# Reshaping a nanobody against an archaeal acetyltransferase domain

A methionine on one of the target's strands offers a flexible, oily side chain that a binder can grip from several sides. The target is an N-acetyltransferase domain-containing protein from an unclassified Candidatus Bathyarchaeota, and the binder is a nanobody.

Target sequence: MIQKTAEARRLRPYAPEGLMVLRGPGERYGEGSRWTLADGHGFAEVELMRGSESLRPGTLYVENLEVKREDRGMGHGEALFLRVQGFARNVGALWMQIDSERDAVGFWLRVGFEETGRTFYGGKVSMIKRVPGR

Starting nanobody: QVQLQESGGGLVQAGGSLRLSCAASGRGFIVLLMAWFRQTPGKEREFVAAINGDSSAILYADSVKGRLTISRGNAKNTVSLQMNVLKPDDTAVYYCAALISPGGKANNYWGQGTQVTVSS

Computed backbone of the complex, before any changes:
């Protein structure tokens, strides 16, 4: 009844304030590593990568990070990212990775990602960051 | 200080409809996000739908998209889940959750759940 809530609280004594886990880690039956996270201004979809889809073991892939349009330019995207980074730490990720749209590379550089030198279909830029304090 | 109360559960025939409601009561808080989850015995709680404070962002689980609709209720800090074309697979205890920001740490708050049973 309250098992998930208690474990989530135990896993996140320093959890970013204002973050709710909406979905994940999927149905647990064998999917195990994908979450949807939300704050009051936006949401992020993340996956703990396995095998050949990650540049490094223990990588949390950020598939999407979106902030409401009316909240853009107020630091909410960076605040949401910092909360997601705390979540990455809590689930044991050592690295974070994103395939950035070209026009969003500036945001990801600002929050500490570096380009890997790879680009993907559609011109997306592969970027990676070490999880701080790991 | 903050309590979540769910209502609207019950028994319904397949193909029928139900509307669930959840209200966050108390003073001195801001509701940032409200969400519905459901749980069947022996399984983990699963996400159904979420809506933020001004209804500008709504997210649904794939399994319920097109049949279930989350919306803000008429009363402050209230959310509704309109459930249409119900299937036996929708049978579960439905939980309301809220992300609330009182002046200290923000925490997730949960209701006690309301049973929805869909008969064949």
């Amino acid at each position: 009844m309250i098992q998930k809530t208690a474990e989530a609280r135990r896993l996140r004594p320093y959890a970013p304030e204002g973050l709710m886990v909406l979905r994940g880690p999927g149905e647990r039956y064998g999917e195990g590593s994908r979450w949807t996270l939300a704050d009051g201004h936006g949401f992020a979809e993340v996956e703990l990568m396995r095998g050949s889809e990650s540049l490094r073991p223990g990588t949390l892939y950020v598939e999407n990070l979106e902030v409401k349009r009316e909240d853009r330019g107020m630091g909410h995207g960076e605040a949401l990212f910092l909360r997601v980074q705390g979540f990455a730490r809590n689930v044991g990720a050592l690295w974070m990775q994103i395939d950035s749209e070209r026009d969003a590379v500036g945001f990801w550089l600002r929050v500490g990602f570096e380009e890997t030198g790879r680009t993907f279909y559609g011109g997306k830029v592969s970027m990676i960051k070490r999880v701080p304090g790991r | 200080q903050v309590q979540l109360q769910e209502s609207g559960g019950g028994l319904v025939q397949a193909g029928g409809s139900l509307r669930l409601s959840c209200a966050a009561s108390g003073r001195g808080f801001i509701v940032l996000l409200m969400a519905w989850f459901r749980q069947t015995p022996g399984k983990e709680r699963e996400f159904v739908a979420a809506i933020n404070g001004d209804s500008s962002a709504i997210l649904y689980a794939d399994s319920v998209k097109g049949r279930l609709t989350i919306s803000r209720g008429n009363a402050k800090n209230t959310v509704s889940l309109q459930m249409n074309v119900l299937k036996p697979d929708d049978t579960a205890v439905y939980y309301c959750a809220a992300l609330i920001s009182p002046g200290g740490k923000a925490n997730n708050y949960w209701g006690q759940g309301t049973q929805v049973t869909v008969s064949s």

All structures and binding effects here are computed from models, not measured. Numbering is sequential along each chain, with no antibody scheme.

Initially, the binder's Leu33 and Asn108 flank that methionine, Met20, while its Phe37, Phe47 and Ala50 cover the target's Leu22. Each mutant is compared with the parent, the best design so far.

## 1. G53K

The change is G53K, and the predicted hold on the target is tighter. Neither glycine nor lysine makes a steady contact from this CDR2 position, but the binder shifts and its Ser56 settles against the target's Lys68. The benefit may be indirect, perhaps from a less flexible loop. This mutant becomes the parent.

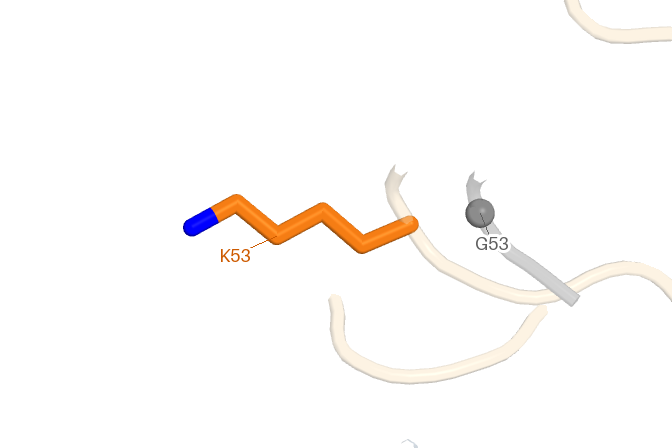
G53K, with no target residue near enough to draw; close-ups show old side chains in gray, new ones in orange and target residues in blue. Only one of the repeated predictions is pictured each time, with dashes for its possible hydrogen bonds; a bond that most other predictions lack is treated as absent in the text.

## 2. K105T

With K105T included, the binder is expected to track the parent closely. In CDR3, Lys105 only grazes the target's Glu17, whereas threonine rests against it. The closer fit brings no evident advantage, so the parent stays.

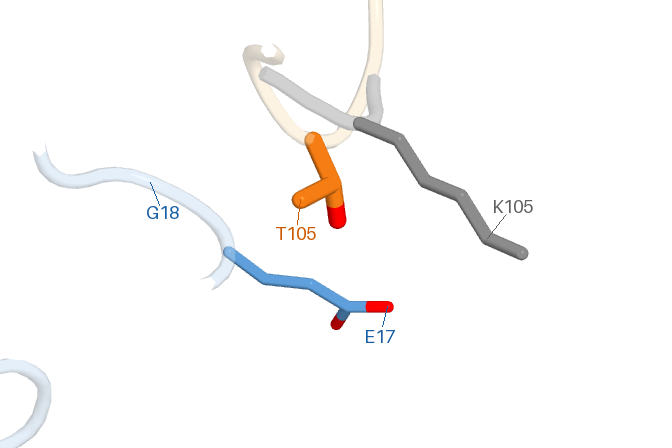
K105T beside the target's Glu17 and Gly18.

## 3. L59W

L59W is predicted to bind more loosely than the parent. Leu59 in CDR2 brushes the target's Leu22, Arg23 and Thr36, while tryptophan presses against Leu22, Ala38 and Phe43. The binder moves and gains contacts elsewhere, including a hydrogen bond from its Asn107 to the target's Leu19 backbone, but its Phe37 leaves Met20. The bulky ring may displace a better arrangement.

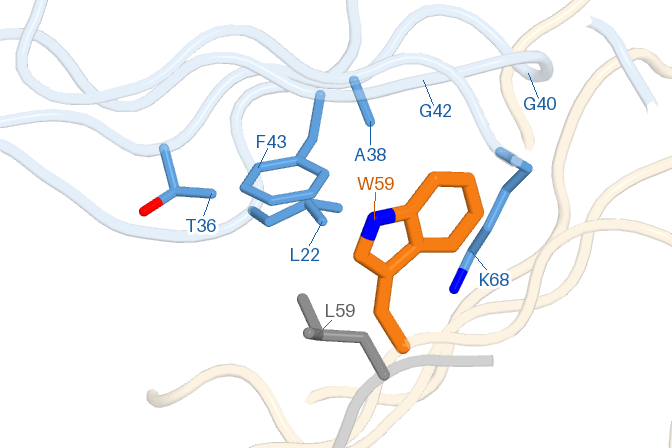
L59W with the target's Leu22, Ala38 and Phe43.

## 4. N108D

With N108D, predicted binding worsens. Asn108 in CDR3 hydrogen-bonds to the target's Leu19 backbone and lies against Met20. Aspartate does neither, merely skimming Arg9, and the repositioned binder loses a backbone hydrogen bond from its Tyr60 to the target's Arg23. Aspartate's side chain cannot donate a hydrogen bond as asparagine's can, which may explain the loss.

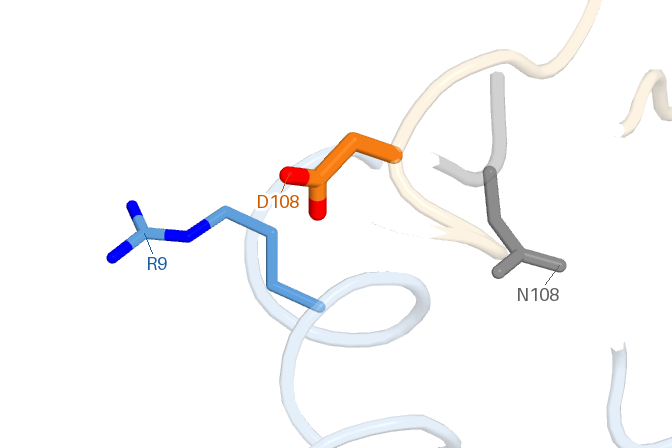
N108D and the target's Arg9, with the parent overlaid on the mutant's pose.

## 5. L33I

The L33I mutant is modelled to bind more weakly than the parent. Leu33 in CDR1 sits against the target's Met20, and isoleucine also reaches Ala38 and Asp39. However, the pose changes: the binder's Leu99 gains Met20, its Phe37 loses it, and its Asp54 gives up a salt bridge to the target's Lys68. Branching nearer the backbone seems to fit less well.

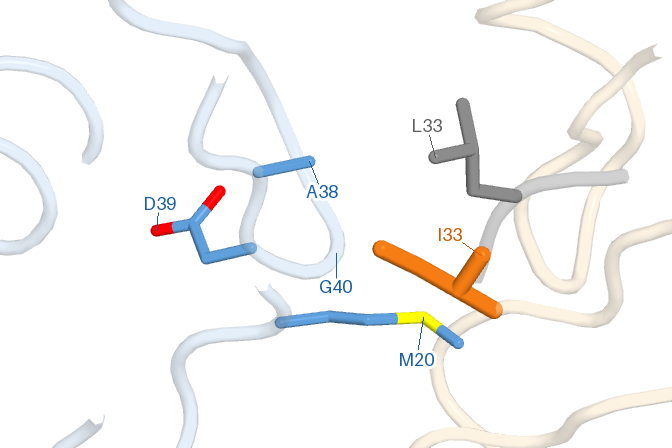
L33I with the target's Met20, Ala38 and Asp39.

## 6. L32S + S56E + L59F

For predicted binding, L32S + S56E + L59F is strongly detrimental. In the parent, Leu32 grazes the target's Gly40, Ser56 meets Lys68 and Leu59 lies lightly by Leu22. The mutant has no reliable pose, so its contacts are unknown and no single substitution can be blamed.

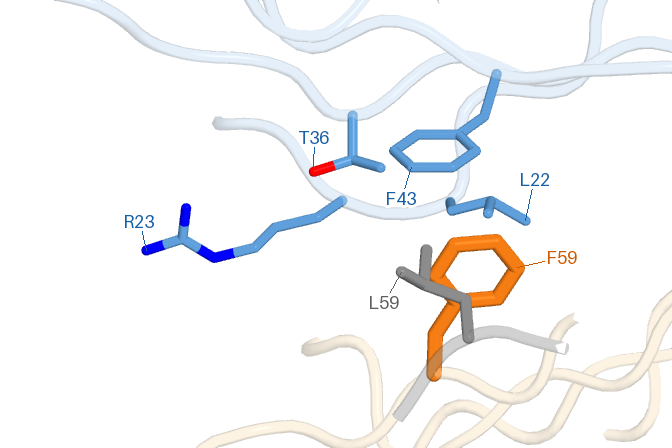
L59F with the target's Leu22, Arg23, Thr36 and Phe43.

## 7. N108A

N108A leaves the predicted hold far looser, with no dependable placement on the target. Alanine lacks the amide that bonds to the target's Leu19 backbone and offers less surface to Met20. Together with the aspartate result, this suggests that the amide itself matters.

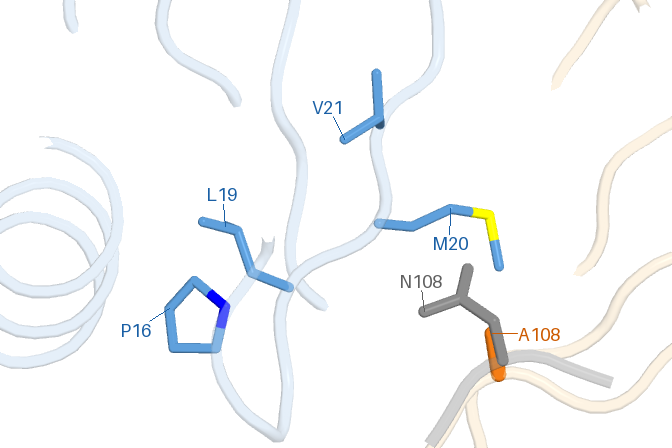
N108A with the target's Leu19, Met20 and Val21.

## 8. L33R + S56R + L99V

Carrying L33R + S56R + L99V, the binder is expected to fall far short of the parent. No trustworthy pose emerges. Arginines replace residues facing the target's oily Met20 and positive Lys68, while valine shortens the CDR3 leucine that covers Gly18, Leu19 and Asp39. Any of these could be costly.

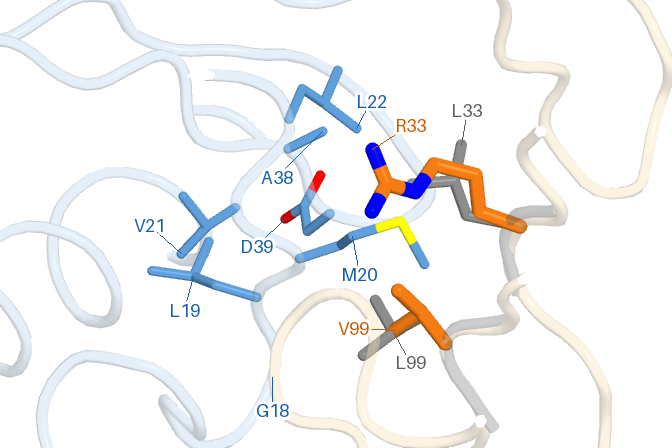
L33R and L99V near the target's Gly18, Leu19, Met20 and Asp39, with the mutant overlaid on the parent's pose.

## 9. N52E + S56N + L99V

N52E + S56N + L99V is predicted to be much looser than the parent, and its placement is uncertain. The substitutions alter Asn52 in CDR2, which hydrogen-bonds to the target's Gly40 backbone, along with the side chains meeting Lys68 and Leu19. Their effects cannot be separated here.

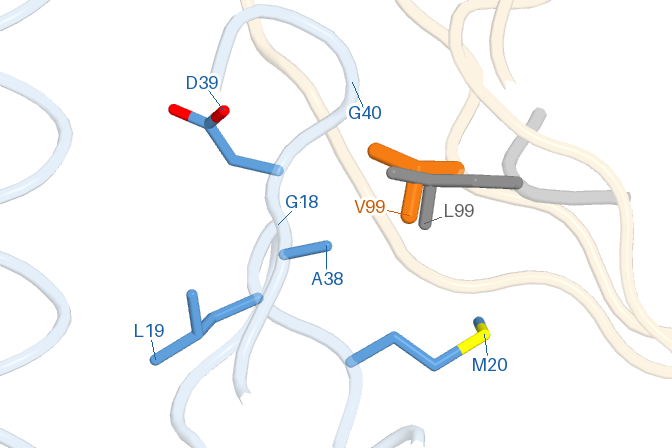
L99V with the target's Gly18, Leu19 and Asp39.

## 10. N52E

With N52E alone, computed binding worsens sharply. Again no convincing pose appears, so this substitution could suffice to explain the previous result. Glutamate replaces a neutral amide with a negative charge near the target's Asp39, and repulsion or burial of that charge is a plausible cause.

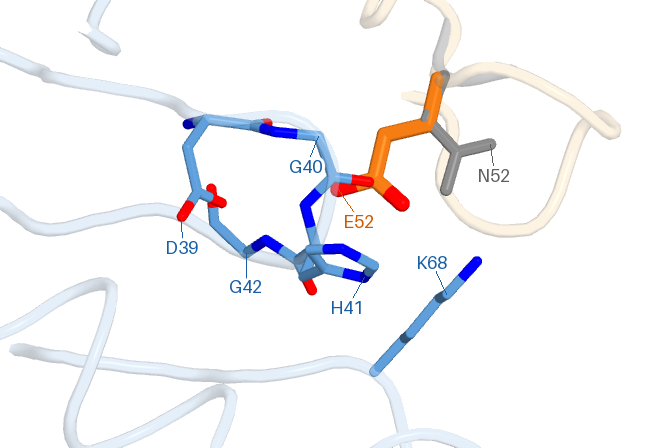
N52E near the target's Asp39, Gly40 and His41, with the mutant overlaid on the parent's pose.

## 11. A57M

The A57M mutant is predicted to bind much more strongly than the parent. Ala57 in CDR2 makes no lasting contact, but methionine reaches the target's Gly42 as the pose adjusts. Glycine leaves its backbone exposed, and a long, pliable nonpolar side chain can plausibly lie across it. This mutant, which retains G53K, becomes the parent.

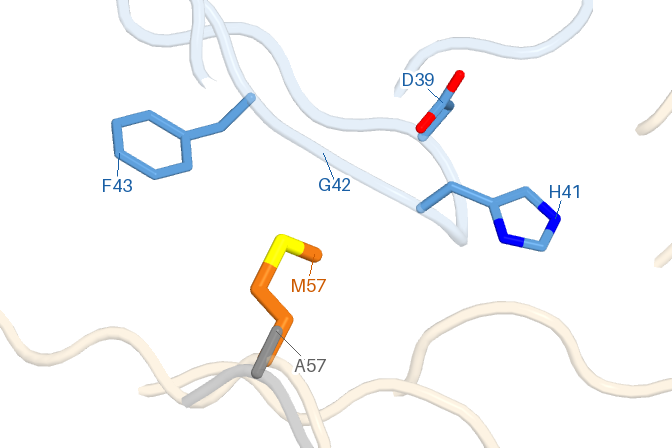
A57M with the target's His41, Gly42 and Phe43, with the parent overlaid on the mutant's pose.

## 12. L99D

L99D is very harmful to predicted binding and yields no credible pose. The parent's Leu99 lies against the target's Gly18 and Asp39. Aspartate probably both sacrifices that nonpolar cover and sets one negative charge against another.

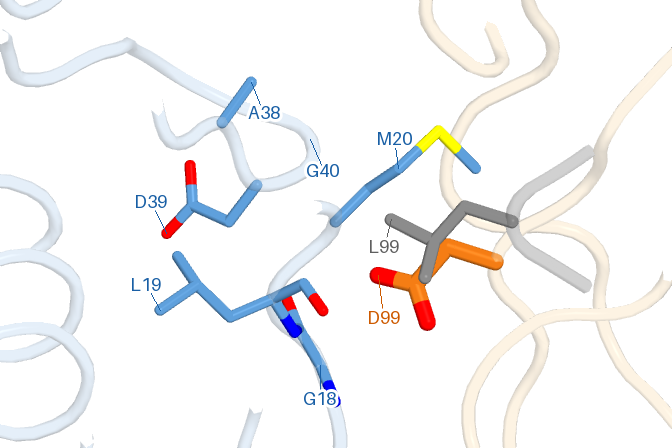
L99D with the target's Gly18, Leu19 and Asp39.

## 13. M57Q

After M57Q, the modelled hold is far looser. Glutamine keeps methionine's contact with the target's Gly42 and adds a hydrogen bond to its backbone, while the shifted binder brings its Asn52 against Gly40. These contacts do not explain the drop. One possibility is that shielding a polar amide from water costs more than the bond repays.

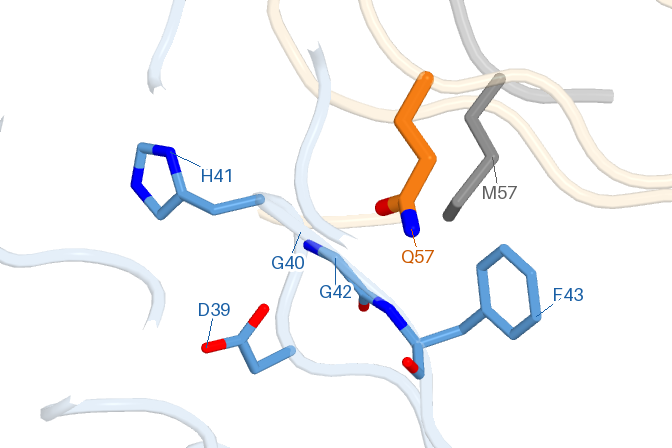
M57Q with the target's Gly40, Gly42 and Phe43.

## 14. L32G + L33H + L99H

With L32G + L33H + L99H, the binder is expected to trail the parent badly, and it cannot be placed with confidence. In the parent, Leu32 grazes the target's Gly40, Leu33 rests on Met20, and Leu99 covers Gly18 and Asp39. Losing so much nonpolar surface is a likely cause, though the individual shares are unknown.

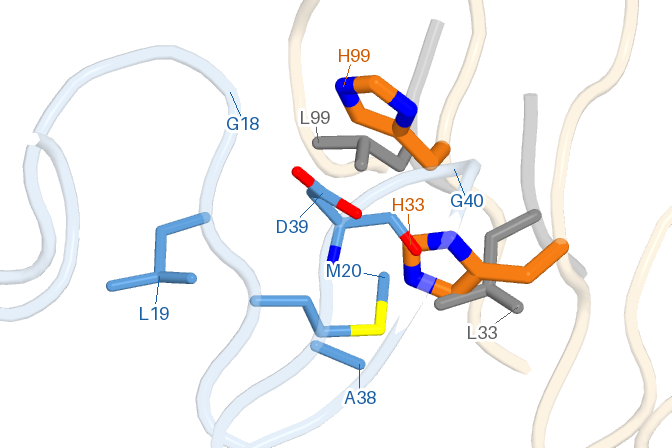
L33H and L99H with the target's Gly18, Met20 and Asp39.

## 15. L33N + A97I + Y109F

L33N + A97I + Y109F is modelled to bind far more loosely than the parent. Leu33 rests on the target's Met20, while in CDR3 Ala97 just reaches it and Tyr109 has no steady contact. Without a reliable pose, polarity at 33 and crowding at 97 remain untested explanations.

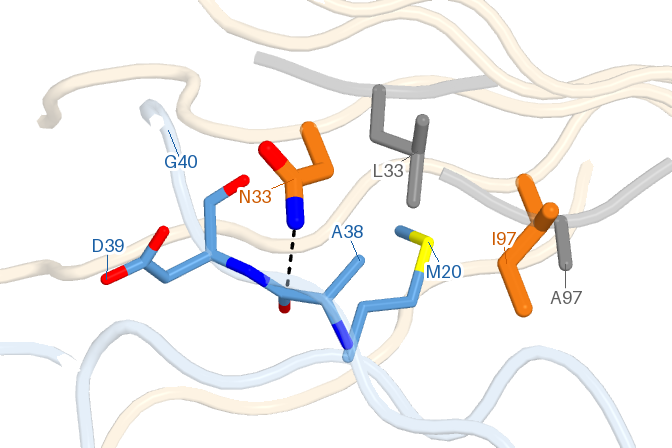
L33N and A97I with the target's Met20, Ala38 and Asp39.

## 16. L32E + N52L + K105T

With L32E + N52L + K105T, predicted binding improves. Glu32, like leucine, only skims the target's Gly40. Leu52 trades asparagine's hydrogen bond for packing along Gly40, His41 and Gly42. Thr105 stays against Glu17 but lacks the salt bridge lysine makes in this parent.

The pose shifts too: the binder's Lys53 forms a backbone-to-backbone hydrogen bond with Gly40, its Leu33 reaches Asp39, and its Met57 leaves Gly42. Leu52 is an appealing explanation, but no mutant isolates it. All three substitutions are kept.

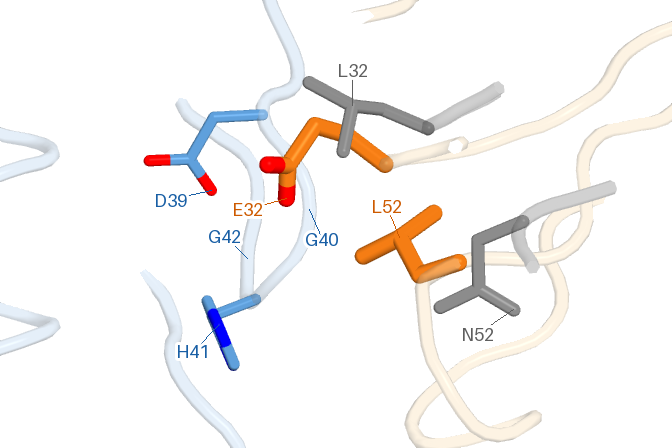
N52L and L32E with the target's Asp39, Gly40, His41 and Gly42.

## The resulting design

The best design carries L32E + N52L + G53K + A57M + K105T. It has a confidently modelled interface and is predicted to bind far better than the starting nanobody.

Final sequence: QVQLQESGGGLVQAGGSLRLSCAASGRGFIVELMAWFRQTPGKEREFVAAILKDSSMILYADSVKGRLTISRGNAKNTVSLQMNVLKPDDTAVYYCAALISPGGTANNYWGQGTQVTVSS

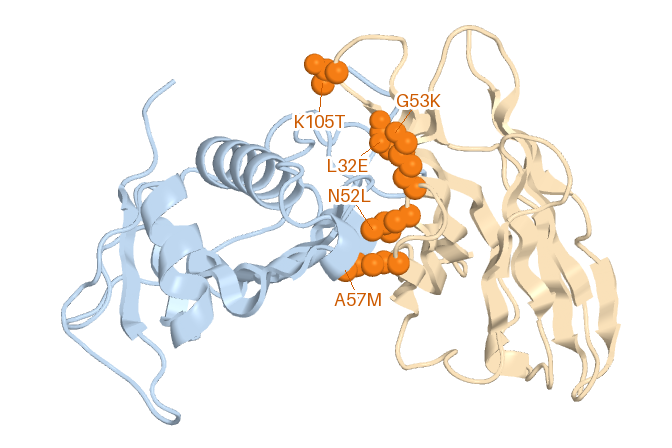
The final complex, with the target in pale blue, the binder in pale orange and side chains that differ from the start as orange spheres.

## What this target wants

The predictions favor nonpolar cover over the target's Met20 and Leu22, supplied by the binder's Leu33, Phe37, Phe47, Ala50 and Ala97. In CDR3, they favor Leu99 against the target's Gly18, Leu19 and Asp39, and the Asn108 amide bonded to the Leu19 backbone.

In CDR2, they favor a long nonpolar side chain at 57, where methionine finally lies against the target's Phe43, Glu66, Val67 and Lys68. Lysine is preferred to glycine at 53, and leucine at 52 suits the target's Gly40 loop, at least alongside its companion substitutions. Position 105 accepts lysine or threonine.

The predictions disfavor acidic side chains at 52, 99 and 108, alanine at 108, glutamine at 57, isoleucine at 33 and tryptophan at 59. Added contacts alone are a poor guide, since several mutants gain them and still lose predicted affinity.